The starting design is a 121-residue nanobody modelled against immunity protein 8 of a polymorphic toxin system from Burkholderiaceae, possibly just one domain of it. Every structure and every effect on binding described here is a computed prediction, not a measurement.

Target: MKAIVKSMWVDSPTIELDSYVPDNAENFSLWIEVRVGPDDSVGVDDYRVLVCTPEWLRQNVWEPQWGRHMLIVRGYDRAAIETCVRDYIAGCTGDEWGVVAKKIARNLSWEFEDYQN

Starting nanobody: QVQLVESGGGLVQAGGSLRLSCAASGRTDSIKAMGWFRQAPGKEREFVAVVSWSFGLTDYAHSVKGRFTISRDNAKNTVYLQMNSLKPEDTAVYYCAVKSLESKNRYDLYWGQGTQVTVSS

Computed backbone of the complex, before any changes:
């Protein structure tokens, strides 16, 4: 069983991923939503990843925190970010979706992980 | 639009069991996940359990892990919550929720009207 990215977007009323440009390409962060599913079926699960730069981390992270669910980039490059995410997802394989989902979740946050109001 | 009907709530002694059901109707072809939340008096609504619709992946709040089991029946568009080893702290209104494939907001859910669960000592 092989996973593919079926769509990506930003959960924001004012930001569209297709037109997003940060004020500073080397100082930004962006949560990207990633819909994934098997390459041979219509089922999907949603995940999210925080794309950010070292300069953003330096200015915004003052206390120790775990860096899970982050994609650290030198600067904003939408095509490079999308390629990196798609390549990671394509490497997440297994005999059943539960195995695939665990591999995805090593670097992306499943939509319902720590699901609280 | 989807409509949710919960059933199975009631009064039970501590240590007992209950099984909740929630049947979805209407636009059931767009269900991505179904789950349960609960709200005790004077508290905020809190997550209990979720099952993904396509793949049956589950997760639970830490307070219910090992005691509660969520399951689904796709043919009936129904989700179940088997609640074992109930404690007085589990007393709450239990709400069924649906996450739609069309929802792009993480917390954009459709809600049932709730069913009361009361656990007496």
């Amino acid at each position: 069983m092989k996973a593919i990215v079926k769509s990506m977007w930003v959960d924001s009323p004012t930001i569209e991923l297709d037109s997003y440009v940060p004020d500073n390409a080397e100082n930004f962060s962006l949560w990207i939503e990633v819909r994934v599913g098997p390459d041979d079926s219509v089922g999907v699960d949603d995940y999210r990843v925080l794309v950010c730069t070292p300069e953003w981390l330096r200015q915004n992270v003052w206390e120790p925190q775990w860096g899970r669910h982050m994609l650290i980039v030198r600067g904003y490059d939408r095509a490079a970010i999308e390629t990196c995410v798609r390549d990671y997802i394509a490497g997440c394989t297994g005999d059943e979706w539960g195995v695939v989902a665990k591999k995805i979740a090593r670097n992306l946050s499943w939509e319902f992980e720590d699901y609280q109001n | 639009q989807v409509q949710l009907v919960e059933s199975g709530g009631g009064l039970v002694q501590a240590g007992g069991s209950l099984r909740l059901s929630c049947a979805a109707s209407g636009r059931t072809d767009s269900i991505k996940a179904m789950g349960w939340f609960r709200q005790a008096p004077g508290k905020e609504r809190e997550f209990v359990a979720v099952v993904s619709w396509s793949f049956g992946l589950t997760d639970y709040a830490h307070s219910v892990k090992g005691r509660f089991t969520i399951s689904r029946d796709n043919a009936k568009n129904t989700v179940y919550l088997q609640m074992n080893s109930l404690k007085p702290e589990d007393t709450a209104v239990y709400y069924c929720a649906v996450k739609s494939l069309e929802s792009k907001n993480r917390y954009d859910l459709y809600w049932g009207q709730g069913t009361q669960v009361t656990v007496s000592s």

Residues are numbered sequentially along each chain, without an antibody numbering scheme. In CDR1, Lys32 forms salt bridges with the target's Asp46 and Glu111. In CDR2, Phe55 lies against the target's Pro38, Gly43 to Asp45 and Trp97, while Val50 and Leu57 meet its Trp110. CDR3 runs past the target's Trp9, Asp11 and Arg35 and reaches its C-terminal loop, where Arg106 makes hydrogen bonds. Framework residues Phe37 and Phe47 rest against target Tyr115 in that loop.

Each candidate edits the best design so far, the incumbent, and is compared with it.

Problem: What happens with Phe55Asn in CDR2 and Leu101Ile in CDR3?

Solution: Predicted affinity falls. Asn55 hydrogen-bonds to target Asp45 and still touches Trp97, but gives up the ring's contacts with target Pro38, Gly43 and Val44. Ile101 keeps the backbone hydrogen bond to target Arg35 and adds contact with Val44. The lost packing is the likelier cost, though the edits are not separated.

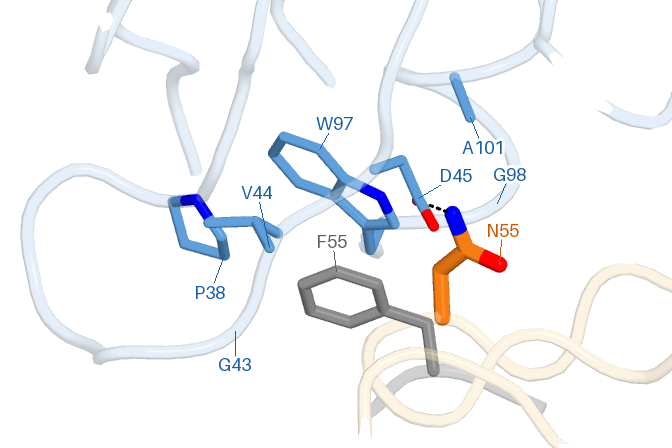
Phe55Asn near target Pro38, Asp45 and Trp97, with the old side chain gray, the new one orange and target residues blue. The close-ups each come from a single predicted structure, whose polar contacts are dashed; the description keeps to bonds found in a majority of the models.

Problem: How do Leu57Ile and Asp59Leu, both in CDR2, fare?

Solution: The pair is predicted to be neutral, and the incumbent stays. Ile57 keeps target Trp97 and Trp110 and adds Gly98, while Leu59 extends from target Trp110 to Phe112 and Gln116. Nonpolar side chains suit this aromatic patch, but Arg106 trades some hydrogen bonds for others and the added contact yields no net gain.

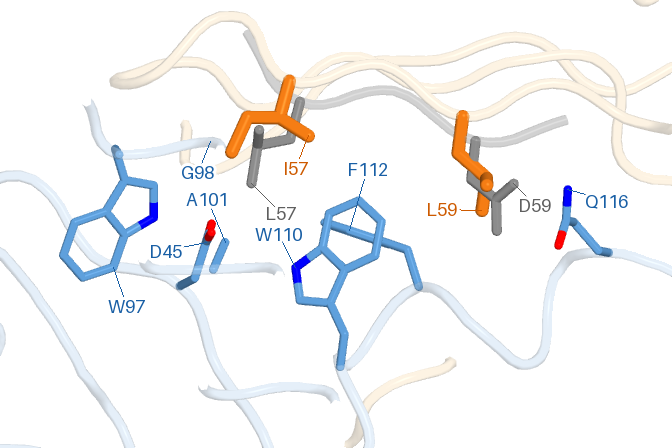
Leu57Ile and Asp59Leu with target Trp97, Trp110, Phe112 and Gln116.

Problem: What if leucine goes into both CDR2 and CDR3, as Phe55Leu and Arg106Leu?

Solution: Predicted affinity falls sharply, and the complex cannot be modelled reliably. In the incumbent, Arg106 hydrogen-bonds to the backbone of target Glu111 and Glu113, which a leucine side chain cannot do. Leu55 also offers less surface than phenylalanine, so either edit could be responsible.

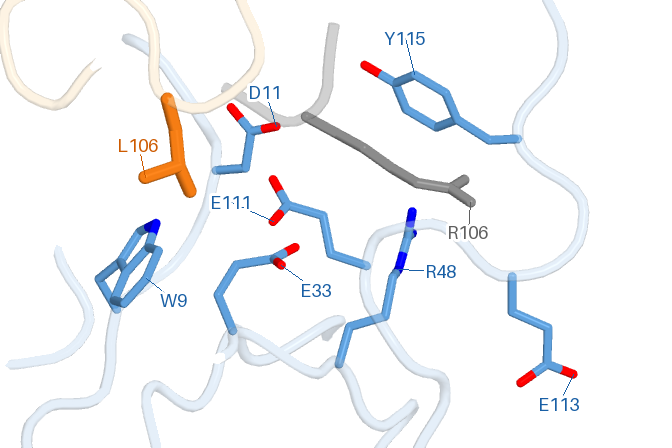
Arg106Leu laid onto the incumbent's pose, near target Arg48, Glu111 and Tyr115.

Problem: What is the effect of Ser54Gly in CDR2 with Leu101Tyr in CDR3?

Solution: It is computed to be strongly unfavorable, with no dependable binding mode. Ser54 had touched target Gly43, and Leu101 had bonded to target Arg35 through its backbone. Glycine may loosen CDR2, or tyrosine may crowd its neighbors, but there are no new contacts to check.

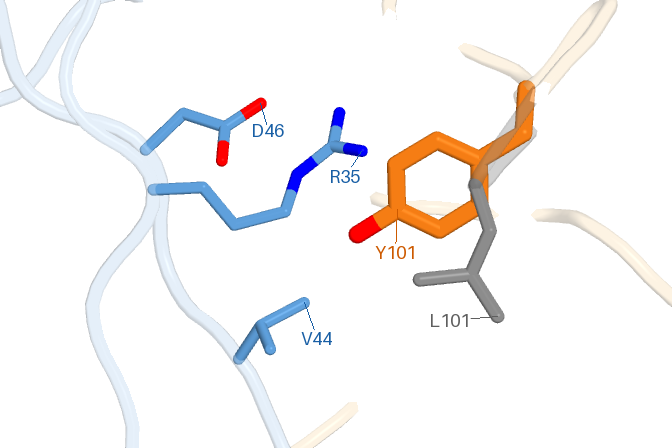
Leu101Tyr beside target Arg35, Val44 and Asp46.

Problem: Where do Phe55Tyr and Arg106Pro take the design?

Solution: This candidate badly underperforms in silico, and its placement on the target is uncertain. Proline removes arginine's hydrogen-bonding side chain and its backbone NH, and constrains CDR3. That looks more disruptive than adding a hydroxyl to the ring at 55, although a snug site might reject that too.

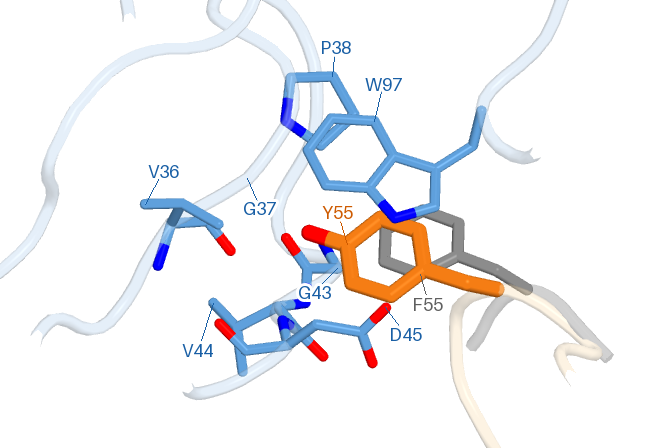
Phe55Tyr laid onto the incumbent's pose, among target Pro38, Gly43, Val44 and Trp97.

Problem: What comes of pairing Leu57Lys with Arg106Tyr?

Solution: The pair is expected to reduce affinity greatly, and no trustworthy pose emerges. Lysine brings a charge where leucine lay against target Trp97 and Trp110. Tyrosine probably cannot reproduce arginine's bonds to the target's C-terminal loop.

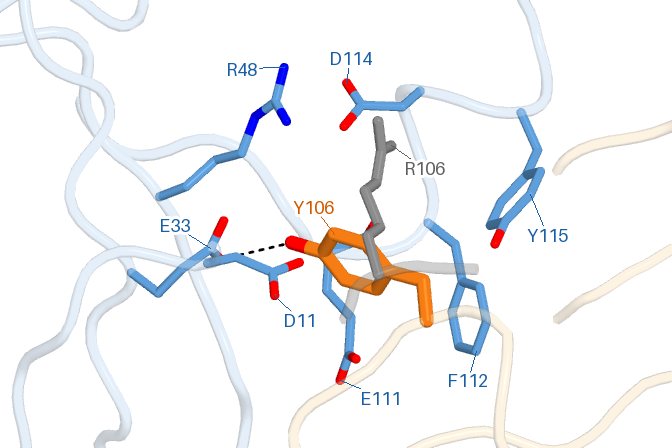
Arg106Tyr near target Asp11, Arg48, Glu111 and Tyr115.

Problem: How does CDR3 respond to Lys104Arg and Asn105Arg?

Solution: Predicted affinity rises, and this candidate becomes the incumbent. Arg105 replaces asparagine's hydrogen bond to target Asp11 with a salt bridge, a plausible source of the gain. Arg104 keeps lysine's backbone bond and packing with target Trp9, although it sits near the like-charged target Arg35. The binder's Tyr107 also gains contact with target Asn117.

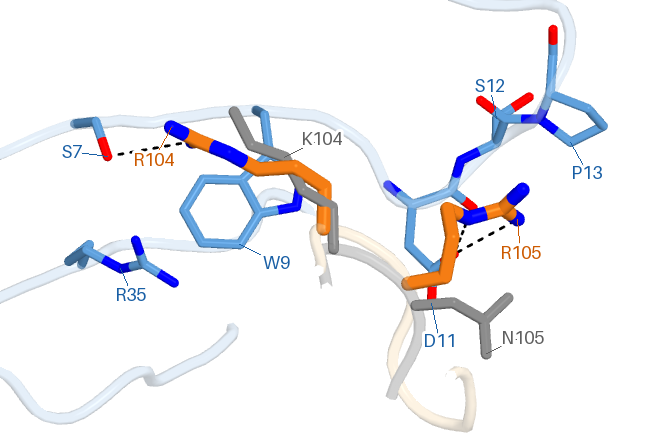
Lys104Arg and Asn105Arg with target Trp9, Asp11 and Arg35.

Problem: What do Leu101Ala and Tyr107Ser, both in CDR3, do?

Solution: They are predicted to be highly deleterious. Tyr107 lay along target Tyr115, Gln116 and Asn117 and hydrogen-bonded to the Gln116 backbone, whereas the short serine makes no lasting contact. Its neighbor Arg106 loses its packing against target Tyr115, despite gaining a salt bridge to Glu33. Ala101 retains the backbone bond to target Arg35.

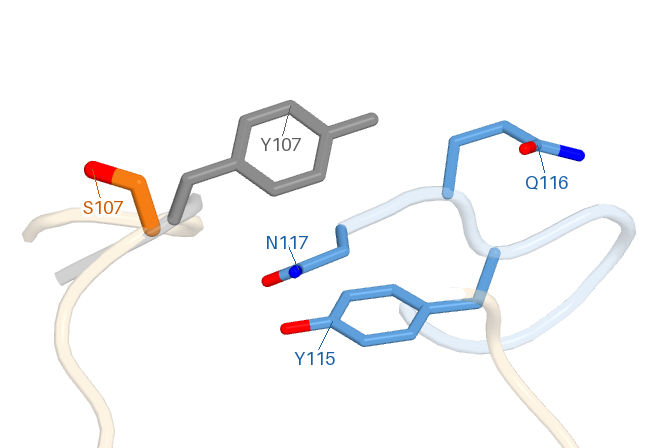
Tyr107Ser beside target Tyr115, Gln116 and Asn117.

Problem: What follows from Phe55His together with Leu101Thr?

Solution: Predicted affinity falls steeply. His55 keeps most of phenylalanine's neighbors and hydrogen-bonds to target Asp45 and Trp97, and Thr101 still bonds to target Arg35. The contacts explain little here. Burying more polar side chains may cost more than the new bonds repay.

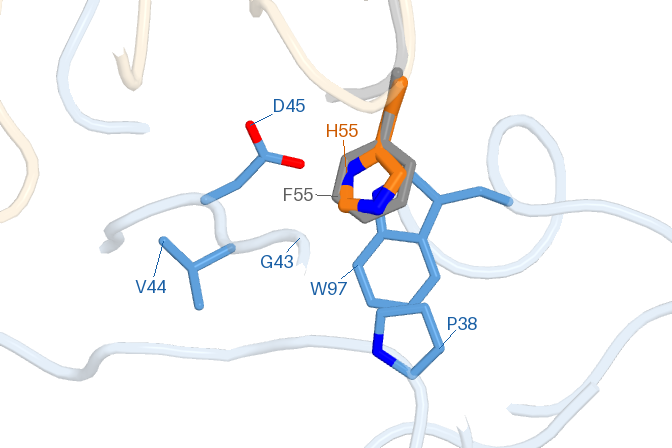
Phe55His among target Pro38, Val44, Asp45 and Trp97.

Problem: How does the design take Ser52Tyr in CDR2 and Leu101Glu in CDR3?

Solution: The combination is computed to be very unfavorable and has no reliable docked arrangement. Ser52 only grazed target Asp45 and Trp110, but there may be no room there for a ring. Glu101 could in principle pair with target Arg35, yet it also brings negative charge toward target Asp46.

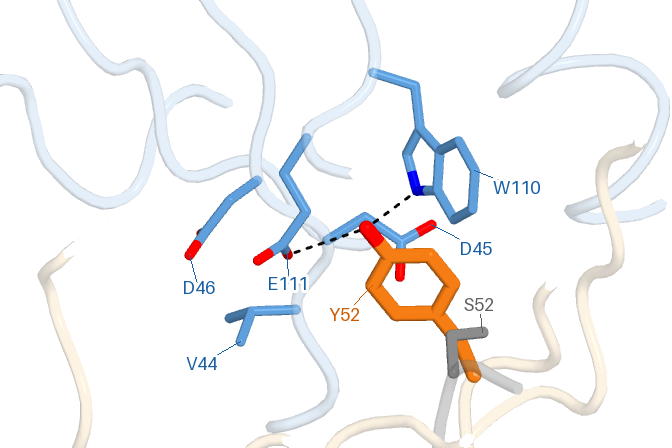
Ser52Tyr near target Asp45, Asp46 and Trp110.

Problem: What results when Arg104Tyr accompanies Tyr107Ser?

Solution: The candidate underperforms in silico. Tyr104 preserves the backbone bond and packing with target Trp9 and removes the charge near target Arg35. Ser107 again abandons the target's C-terminal residues, merely brushing Asn117. Both candidates carrying this serine decline, which suggests that position 107 needs more reach.

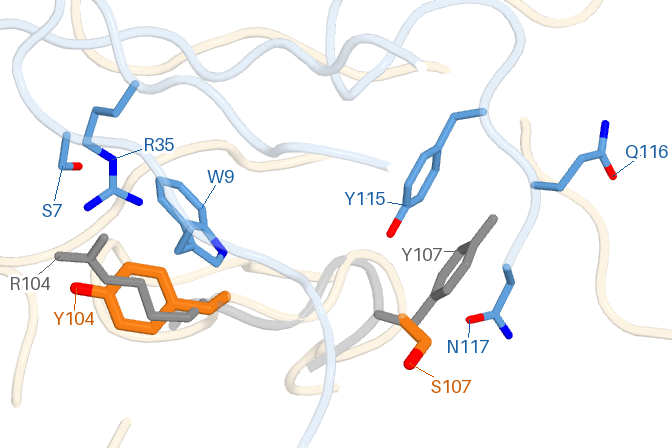
Arg104Tyr and Tyr107Ser with target Trp9, Arg35, Tyr115 and Asn117.

Problem: What about Lys32His in CDR1 with Tyr107Arg in CDR3?

Solution: These edits are expected to enhance affinity, and both enter the incumbent. His32 exchanges lysine's salt bridges to target Asp46 and Glu111 for hydrogen bonds, touches target Val44, and no longer sets a like charge beside target Arg35. Arg107 is long enough to stay against target Tyr115, and it bonds to the Asn117 backbone. Relief of repulsion may help, but the credit belongs to the pair.

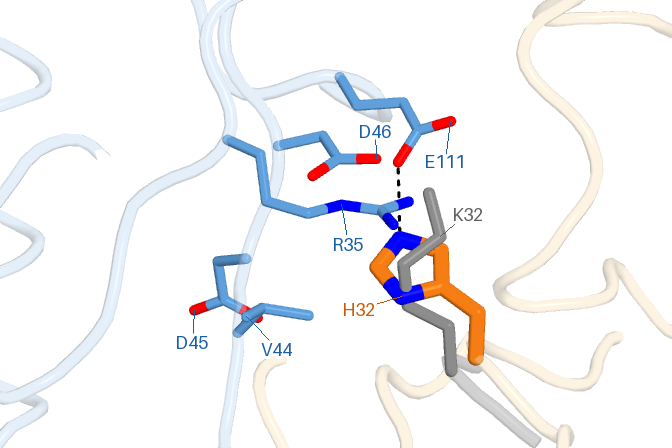
Lys32His among target Arg35, Val44, Asp46 and Glu111.

Problem: What is the outcome of Phe55Arg with Arg106Ser?

Solution: Predicted affinity falls by a wide margin, leaving no credible pose. Arg55 puts a charge on a largely nonpolar patch around target Pro38 and Trp97. Serine is probably too short to replace Arg106, which lay against target Glu33 and Arg48 and bonded to the Glu111 backbone.

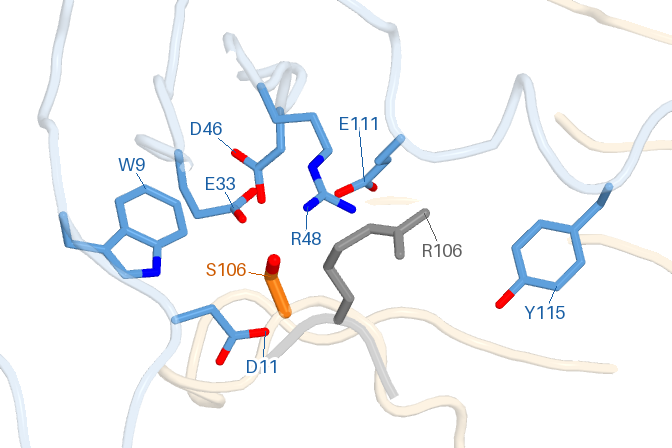
Arg106Ser near target Glu33, Arg48, Glu111 and Tyr115.

Problem: How do Phe55Val and Leu57Ile work together in CDR2?

Solution: They are predicted to be strongly deleterious. Val55 touches target Gly43, Asp45 and Trp97 but loses Pro38 and Val44. Ile57 keeps target Trp110 and adds the target's Trp97 and Ala101. Because Leu57Ile appeared earlier in a neutral pair, suspicion falls on the missing ring at 55.

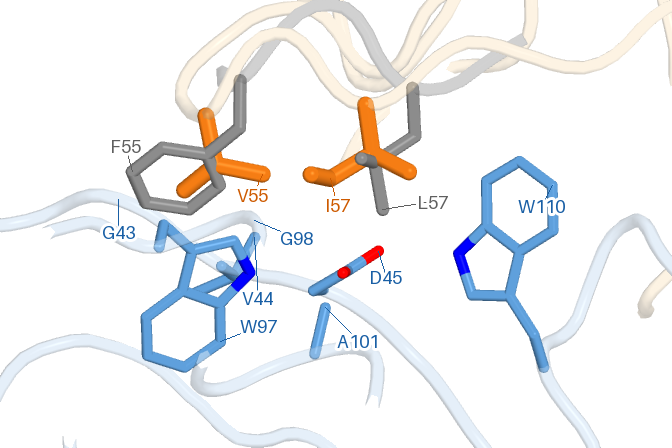
Phe55Val and Leu57Ile with target Val44, Trp97, Ala101 and Trp110.

Problem: What happens when Ser54Tyr is combined with Arg104Met?

Solution: Predicted affinity is essentially unchanged, so neither edit is kept. Tyr54 gives up serine's hydrogen bond to the target Val44 backbone and lies against target Val42 and Gly43. Met104 holds target Trp9 much as arginine did, suggesting that this contact does not require positive charge.

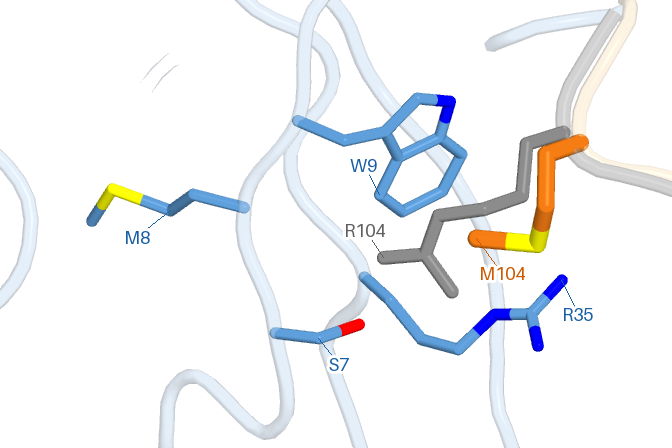
Arg104Met beside target Ser7, Trp9 and Arg35.

Problem: How does the design fare with Arg104Asp and Leu109Val in CDR3?

Solution: It underperforms severely in silico. Asp104 still engages target Trp9, and Val109 loses only a faint touch on target Tyr115. Elsewhere, however, the backbone bonds from Leu101 to target Arg35 and from Arg106 to target Tyr115 disappear. One or both edits may be disturbing the shape of CDR3.

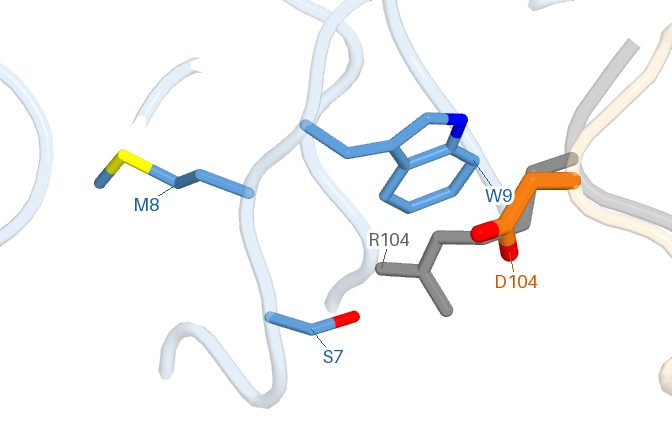
Arg104Asp beside target Ser7, Met8 and Trp9.

Problem: What do Ala33Pro in CDR1 and Leu57Ala in CDR2 bring?

Solution: They are expected to reduce affinity substantially. Pro33 still meets target Phe112 and Ala57 still meets target Trp110, but the nanobody shifts. Its Trp53 moves against target Pro38, Gly43 and Val44, and His32 loses its hydrogen bonds to target Asp46 and Glu111. Proline may distort CDR1, or the smaller alanine may let CDR2 slide.

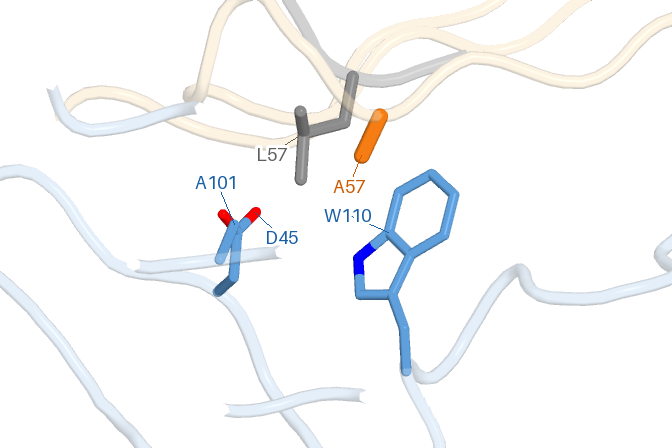
Leu57Ala near target Asp45, Ala101 and Trp110.

Problem: What is the effect of Val50Leu and Thr58Val in CDR2?

Solution: The pair is computed to be favorable and becomes the incumbent. Leu50 keeps valine's contact with target Phe112 and extends to Tyr115, while Val58, like threonine, only skims target Trp110. The binder's Asp59 and His62 gain hydrogen bonds involving target Tyr115 and Gln116. Leucine filling space between aromatic rings is the likelier explanation, though it is not tested alone.

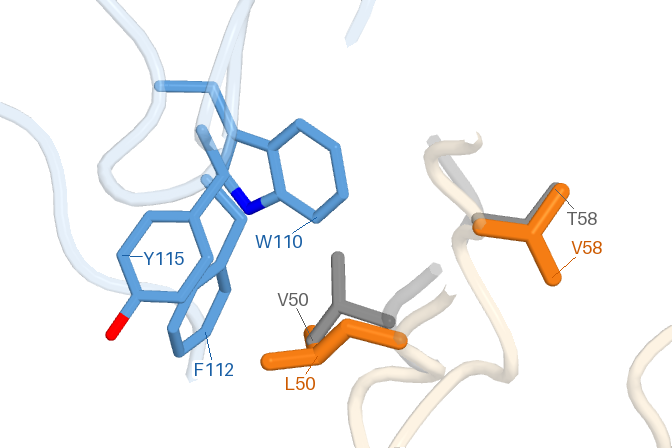
Val50Leu and Thr58Val with target Trp110, Phe112 and Tyr115.

That candidate is the best overall, carrying Lys32His, Val50Leu, Thr58Val, Lys104Arg, Asn105Arg and Tyr107Arg. Its predicted affinity is far above the starting design's, and its interface is modelled with confidence.

Final nanobody: QVQLVESGGGLVQAGGSLRLSCAASGRTDSIHAMGWFRQAPGKEREFVALVSWSFGLVDYAHSVKGRFTISRDNAKNTVYLQMNSLKPEDTAVYYCAVKSLESRRRRDLYWGQGTQVTVSS

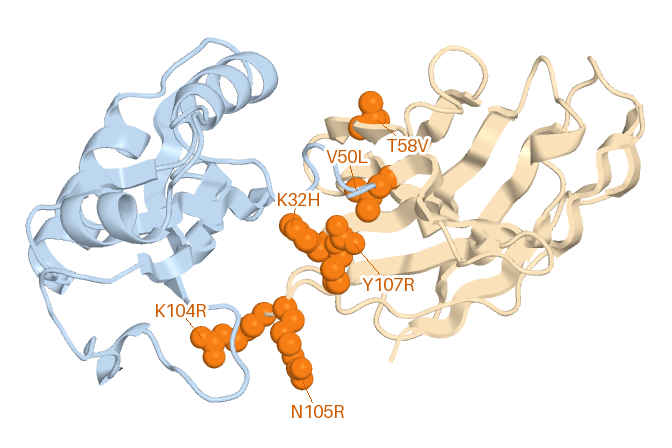
The final complex, with the target pale blue, the binder pale orange and side chains that differ from the start as orange spheres.

For this target, the predictions favor nonpolar side chains against the aromatic residues: Phe55 on the patch around target Pro38 and Trp97, a leucine-sized residue at 57 against target Trp110, and Leu50 with framework Phe37 and Phe47 around target Tyr115. Near target Asp46 and Glu111, they favor histidine at 32, with Lys99 keeping its salt bridge to Glu111.

In CDR3, they favor Leu101 beside target Arg35, a long side chain such as arginine or methionine at 104 against target Trp9, and arginine at 105 by target Asp11, although the final model shows contact there without the salt bridge. Arginines at 106 and 107 hold the target's C-terminal loop through packing and bonds to its backbone.

Every candidate that replaces Phe55, Leu101 or Arg106 is predicted to bind less well, as are those with serine at 107, aspartate at 104, proline at 33, or lysine or alanine at 57. All of these edits come in pairs, so they are cautions rather than individual verdicts. Overall, the predictions favor keeping the nonpolar packing and the CDR3 backbone bonds intact, and adding reach around them.